The target was a tRNA uridine(34) hydroxylase from Alphaproteobacteria, or possibly one domain of it, and the starting design was a 66-residue minibinder of three helices.

Target sequence: MLSVVALYYFAPISDPRTIRDPLFAFCERRGIKGTLLLATEGVNGTIAGTRAALEEVVAYIRSWDGFAAMEVKYSHADAMPFGKLKVRLKREIVTMGVEGIDPRSDVGHYVEPADWNALISDPETIVIDTRNNFEVQAGTFVRAINPETVSFRQFPAWFDAEADKLRAEGKSPKFAMFCTGGIRCEKATAYVRAQGFDEVYHLKGGILKYLEEVPPAESRWQGNCYVFDERELIGHGLELRKGTSA

Starting design: DLEEIYELIELIFEEFEYMVANGYSKRVIKEYMKYAKKILEELSGRNEEIEEEFDKRFKEFMKEYF

This is the structural model for those sequences.
């Protein structure tokens, strides 16, 4: 029986080079495959193996200074989904390309799914989908702006142009930002706050938690959502949609 | 111009790695690849050398990670 674990956590790693090879060896000895990205800002990845082996790796990562609270998401796999183990040193675990942004210390305010509709229905709220354009085309929230990015690294330049327009108009809006599960929003909202905006919010648990918890009759979501597992594309109540295996 | 196209290719492959790290399936990654290739074709005027290099690199990427 194989499992998959998805994880990310922002916490300082003073020198990822010193932990990369031990982490690789720890995983390799346990038959783990998949991808882990390491940077000074933390860890991000998806790996597969037996549940027991994955729990040992998660415990190993949690033993690092500052990582005890790392949350993970397990799922089932019928067969090994990855051919290799990769543990990669990166400048960022999710690349935005801006120095000095720390999502641990100055991130936007989390908003629970139950409170999201009121926030995004407010005409003074600017609603931003932080996902790339491919994902937005499958579905998004009513009133959401699509930055039309191919890659998350393009978000800062897009936002700077929008911010210039808002400042020229003398506006001081609220921002409501969202992504599938949260990692992009942690950096995106930190960036928006760094540009001098105070009223910056993001959806806790992302689109996934919203689609699970908010009844369809009350939902402001239109369309479907690409997800991070074998379901691939889901709708309200986490129902499978086009593009999933039969 | 060519510099912009090659920079975009690097951004696209950065996004592919992000997608693998975050657990996107092979099928969804291939759907994104089709989307990204369409953008490259529009920007490059359907340059065969660029398209062949992109396809080769994508096949190598998929072998490397899957």
């Amino acid at each position: 029986m194989l499992s998959v674990v998805a994880l990310y956590y922002f916490a300082p790693i003073s020198d990822p080079r010193t932990i990369r090879d031990p982490l690789f060896a720890f995983c390799e000895r346990r038959g783990i495959k998949g991808t882990l990205l390491l940077a000074t800002e933390g860890v991000n990845g998806t790996i597969a193996g037996t549940r027991a082996a994955l729990e040992e790796v998660v415990a190993y990562i949690r033993s690092w200074d500052g990582f005890a609270a790392m949350e993970v998401k397990y799922s089932h796999a019928d067969a090994m989904p990855f051919g290799k183990l990769k543990v990669r040193l990166k400048r960022e675990i999710v690349t935005m390309g801006v120095e000095g942004i720390d999502p641990r210390s100055d991130v936007g305010h989390y908003v629970e799914p139950a409170d999201w509709n009121a926030l995004i229905s407010d005409p003074e709220t600017i609603v931003i989908d932080t996902r790339n354009n491919f994902e937005v085309q499958a579905g998004t929230f009513v009133r959401a702006i699509n930055p039309e990015t191919v890659s998350f690294r393009q978000f800062p330049a897009w936002f700077d142009a929008e911010a210039d327009k808002l400042r020229a108009e003398g506006k001081s809006p609220k921002f409501a930002m969202f992504c599938t599960g949260g990692i992009r929003c942690e950096k995106a909202t930190a960036y928006v706050r760094a540009q001098g905006f105070d009223e910056v919010y993001h959806l806790k648990g992302g689109i996934l938690k919203y689609l699970e918890e908010v009844p369809p009759a009350e939902s402001r979501w239109q369309g479907n959502c690409y997800v991070f597992d074998e379901r691939e594309l889901i709708g309200h109540g986490l129902e499978l949609r086009k593009g999933t295996s039969a | 111009d060519l510099e912009e196209i090659y920079e975009l290719i690097e951004l696209i492959f950065e996004e592919f790695e992000y997608m693998v790290a975050n657990g996107y399936s092979k099928r969804v990654i291939k759907e994104y690849m089709k989307y990204a290739k369409k953008i490259l074709e529009e920007l490059s005027g359907r340059n065969e050398e660029i398209e062949e290099e992109f396809d080769k690199r994508f096949k190598e990427f998929m072998k490397e990670y899957f």

All structures and binding changes described here came from computational prediction, not from laboratory measurement.

The binder's first helix ran from target Val150 to target Leu37, with Glu14 and Glu17 forming salt bridges along the way. The following loop and second helix lay against target Phe134, Tyr226 and Glu232, while the end of the third helix reached target Lys84, Lys86 and Arg88. This design was the first lead, and each variant was built on the current lead and compared with it.

For Val20Phe/Ala21Thr, the predicted consequence was that binding held. Val20 had only grazed the target, whereas phenylalanine packed against target Thr35 and Phe82. Threonine kept Ala21's backbone hydrogen bonds to target Thr46 and also reached target Asn44. The extra bulk fitted without evident benefit and was not kept.

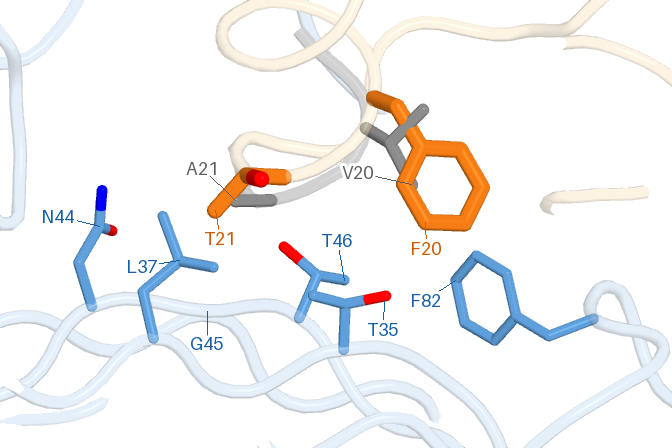
Val20Phe/Ala21Thr near target Thr35, Leu37, Asn44, Thr46 and Phe82, with old side chains gray, new ones orange and target residues blue. In every panel, a dashed line is a polar contact in that particular model; the description keeps to bonds found in a majority of the models.

In summary, Leu8Gly was a neutral change in the model. Leucine in the first helix had packed on target Val150, and glycine made no lasting contact, suggesting that this packing was dispensable. The lead stayed as it was.

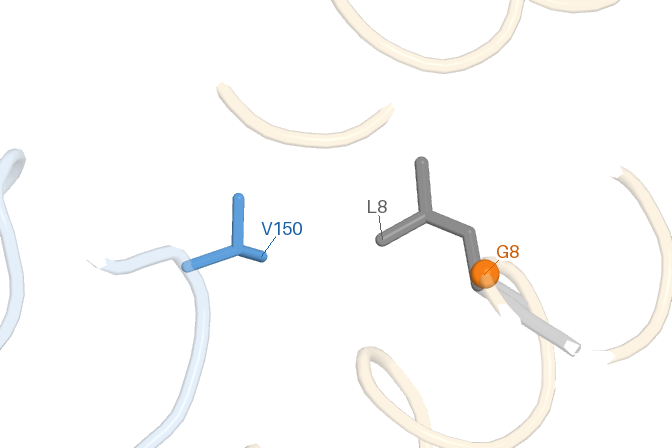
Leu8Gly beside target Val150.

The Tyr35Asn variant's predicted binding paralleled the current lead's. The second-helix tyrosine had hydrogen-bonded to target Asn133 and packed on it and Phe134. Asparagine retained only the Phe134 contact, so the ring and its hydrogen bond appeared inessential. Tyrosine remained.

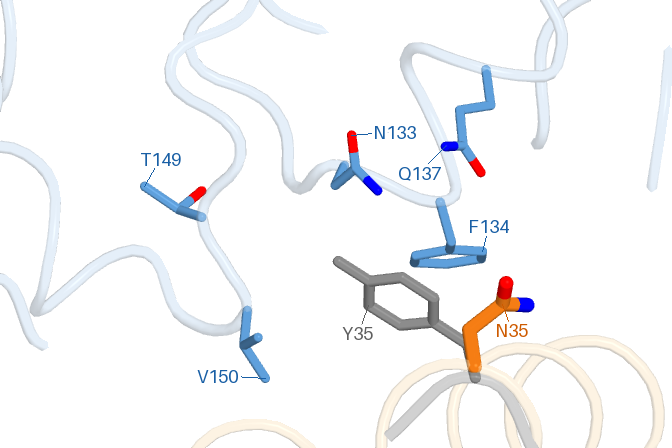
Tyr35Asn with target Asn133 and Phe134.

Computed affinity after Tyr18Arg was about the same. Tyrosine had packed on target Val94 and Arg184 and hydrogen-bonded to the latter, whereas arginine put a positive charge beside that positive residue. The contacts did not explain why this was tolerated, and the change was not adopted.

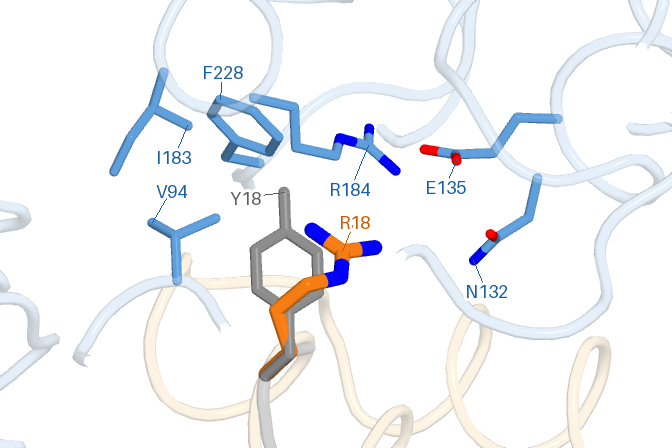
Tyr18Arg with target Val94 and Arg184.

With Ile39Val, the target was expected to be held more tightly. Both side chains packed on target Val150 from the second helix. Valine is one carbon smaller and may have let the binder settle differently, since binder Leu11 gained packing and a backbone hydrogen bond with target Ser151. This variant became the current lead.

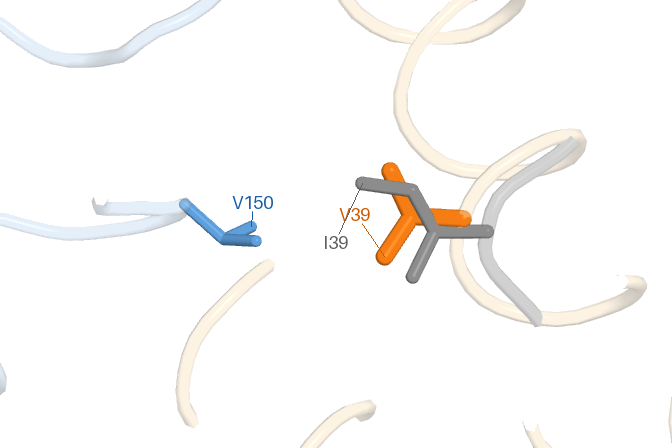
Ile39Val beside target Val150.

Under Lys26Tyr/Tyr35Gly, the modelled interface became weaker. Lys26 had only brushed target Pro81, and tyrosine found no stable partner. Glycine gave up the contacts with target Asn133 and Phe134, and its flexibility may have loosened the helix. Neither change could be blamed alone, and both were dropped.

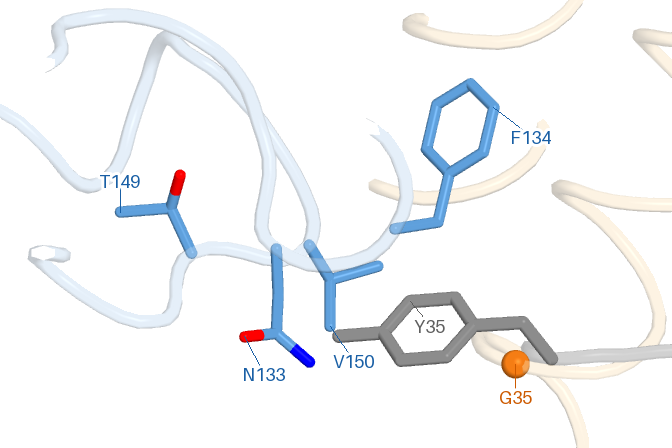
Tyr35Gly with target Asn133 and Phe134.

For Glu14Thr/Tyr35Ile, the prediction was that binding worsened. Threonine packed on target Thr95 but could not replace the glutamate's salt bridge to target Arg153. Isoleucine kept contact with target Phe134 and lost the hydrogen bond to Asn133. Since asparagine had lost that bond harmlessly, the missing charge was the likelier cause, though it was not isolated. The pair was discarded.

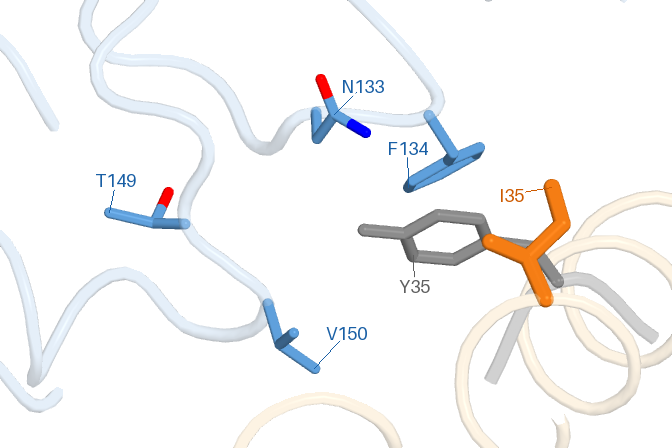
Tyr35Ile with target Asn133 and Phe134.

Glu17Lys/Lys26Glu amounted to a predicted setback. Glu17 had packed on target Leu37 and formed salt bridges with target Arg88 and Lys90, while lysine scarcely reached Lys90. Glu26 made no persistent contact. Reversing the charge facing that basic patch probably did the damage, although the changes were only tested together. Neither was kept.

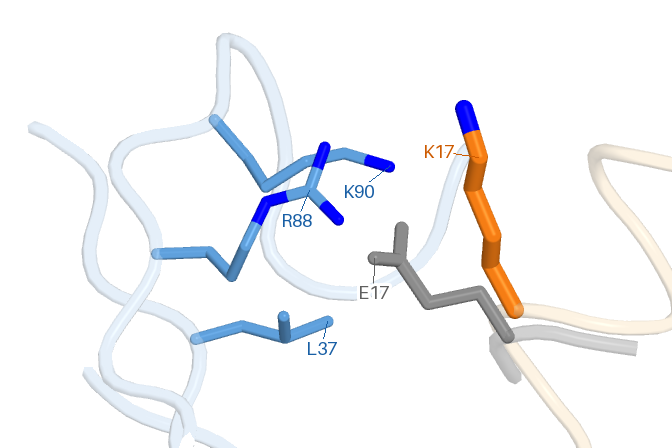
Glu17Lys with target Leu37, Arg88 and Lys90.

The Glu31Asp variant's computed binding matched the current lead's. Both acids packed on target Phe134 from the second helix, so the shorter one apparently sufficed. The lead retained glutamate.

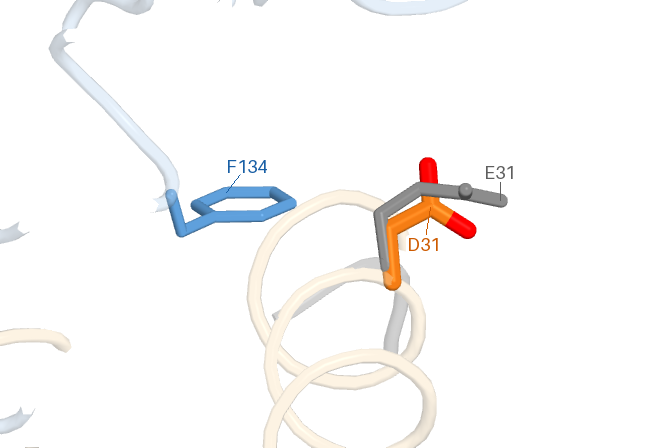
Glu31Asp beside target Phe134.

Predicted affinity after Leu11Gly/Glu14Asp was improved. Leucine had packed on target Ser151, Arg153 and Gln154, whereas glycine made only glancing contact. Aspartate preserved the salt bridge to target Arg153 and packed on target Thr95. Elsewhere, binder Ile12 met target Val150, and binder Gly23 traded its hydrogen bond to target Thr46 for one to the backbone of target Asp229. The smaller residues may have reseated the first helix, but their contributions could not be separated. Both joined Ile39Val in the new lead.

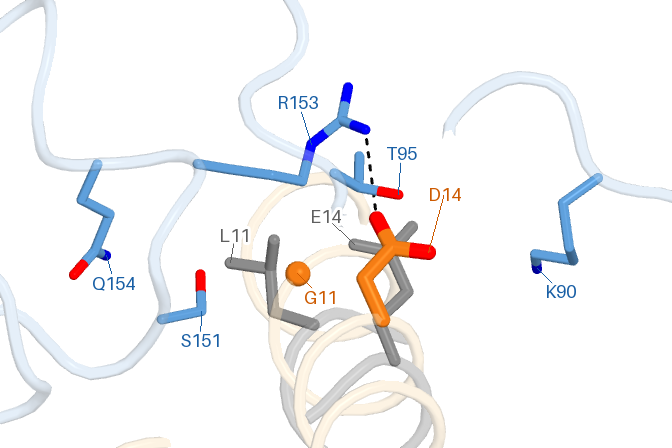
Leu11Gly/Glu14Asp with target Thr95, Ser151, Arg153 and Gln154.

With Val28Pro, the target was expected to be held more weakly. Valine in the second helix had nestled against target Phe134, Tyr226 and Glu232. Proline touched only Glu232, leaving the aromatic rings, and may also have distorted the helix. It was rejected.

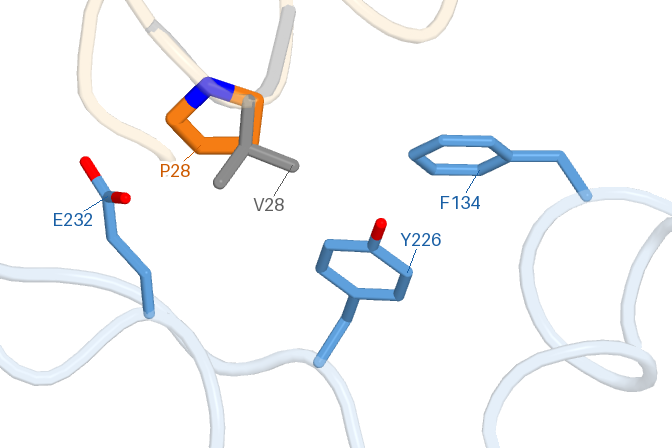
Val28Pro with target Phe134, Tyr226 and Glu232.

Under Glu15Asp/Tyr35Glu, the computed interface became neither stronger nor weaker. Asp15 kept the hydrogen bonds to target Asn132 and the Phe152 backbone and added one to Ser151. It lost a salt bridge to target Arg184 but also escaped the like charge of target Glu135, effects that may have cancelled. Glu35 still hydrogen-bonded to target Asn133 and packed on Phe134. The lead was unchanged.

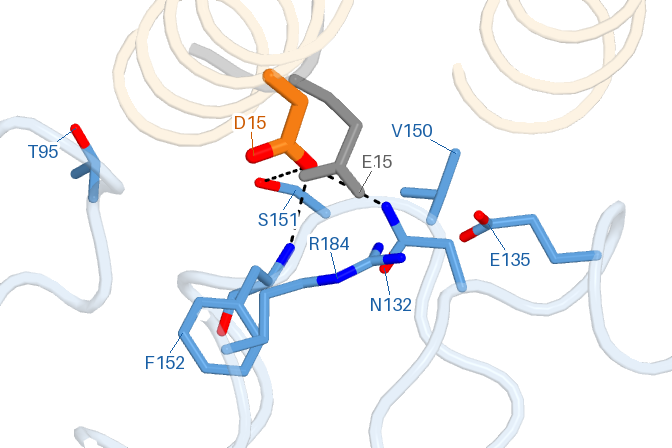
Glu15Asp with target Asn132, Glu135, Ser151, Phe152 and Arg184.

For Val28Ala, the modelled consequence was that binding worsened. Alanine reached target Tyr226 but no longer Phe134 or Glu232. Because alanine suits helices, this result and the proline one together pointed to lost packing, with target Phe134 the common casualty. Valine stayed.

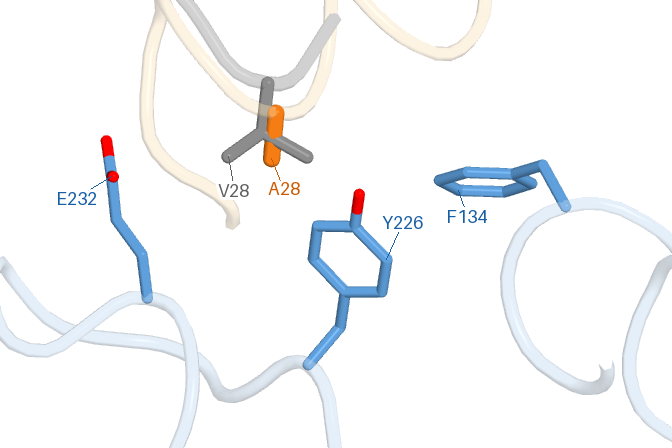
Val28Ala with target Phe134, Tyr226 and Glu232.

Arg27Ile registered as a setback in the prediction. Arginine, early in the second helix, had formed a salt bridge with target Glu232. Isoleucine merely packed there, and binder Ser25 lost its hydrogen bond to the same acid. That carboxylate seemed to need polar partners, and the change was dropped.

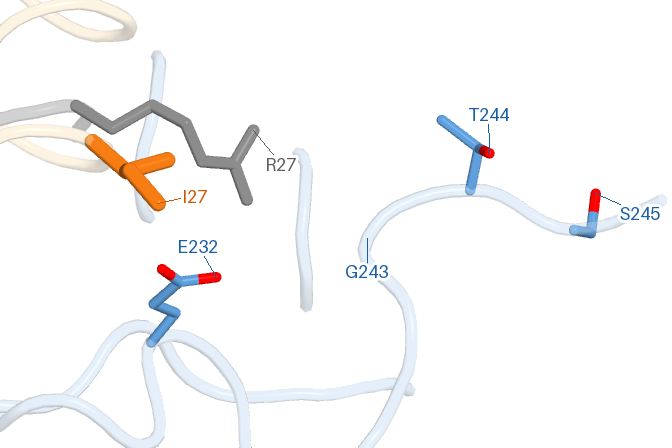
Arg27Ile beside target Glu232.

The Glu64Lys variant's predicted binding was on a par with the current lead's. The third-helix glutamate had formed salt bridges with target Lys86 and Arg88. Lysine sat near the like charge of Arg88 and hydrogen-bonded to Lys86 through the backbone. Charge may have mattered less at this potentially flexible chain end. The change was not carried forward.

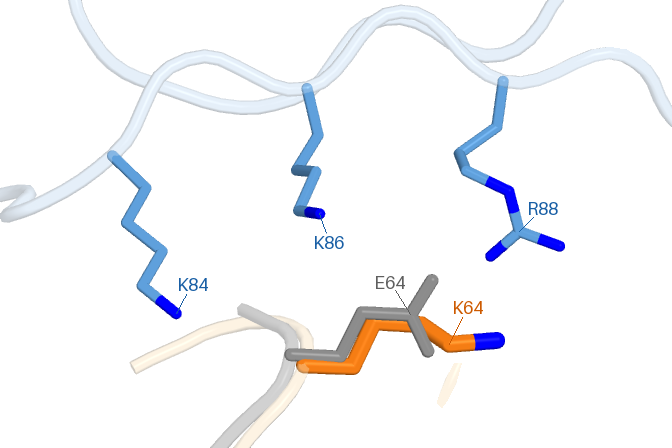
Glu64Lys with target Lys84, Lys86 and Arg88.

Computed affinity after Ala36Leu was reduced. Alanine in the second helix had hardly reached target Val150. Leucine packed on it, but binder Ile12 lost its own contact there and binder Gly23 lost its bond to target Asp229. The larger side chain probably crowded the site, and alanine was retained.

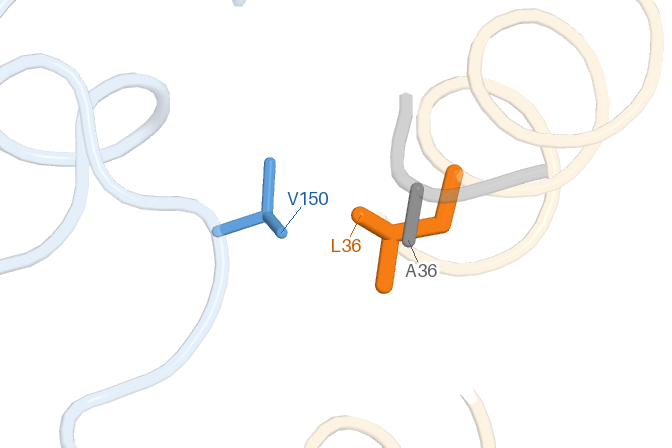
Ala36Leu beside target Val150.

The best design overall carried Leu11Gly/Glu14Asp/Ile39Val. Its predicted binding was far better than the starting design's, and its interface was modelled with confidence.

Final design: DLEEIYELIEGIFDEFEYMVANGYSKRVIKEYMKYAKKVLEELSGRNEEIEEEFDKRFKEFMKEYF

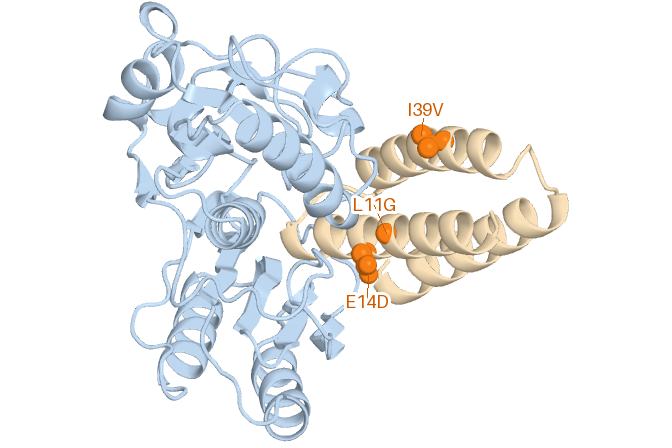
The whole final complex, with the target pale blue, the binder pale orange and the side chains that differ from the start as orange spheres.

The predictions favored a binder with a compact hydrophobic side chain at position 28, where valine filled the space by target Phe134 and Tyr226, and a positive one at 27, facing target Glu232. Paired changes suggested that acids also belonged at 14, for target Arg153, and at 17, for target Arg88 and Lys90. Near target Val150 and Ser151, smaller side chains were preferred: valine at 39, alanine at 36 and, in combination with Asp14, glycine at 11. Position 35 accepted tyrosine or smaller polar residues, while positions 8, 18, 31 and 64 tolerated the substitutions tried. The computed results argued against proline or alanine at 28, a hydrophobic replacement at 27, extra bulk at 36 and, less certainly, removing the negative charge at 14 or 17.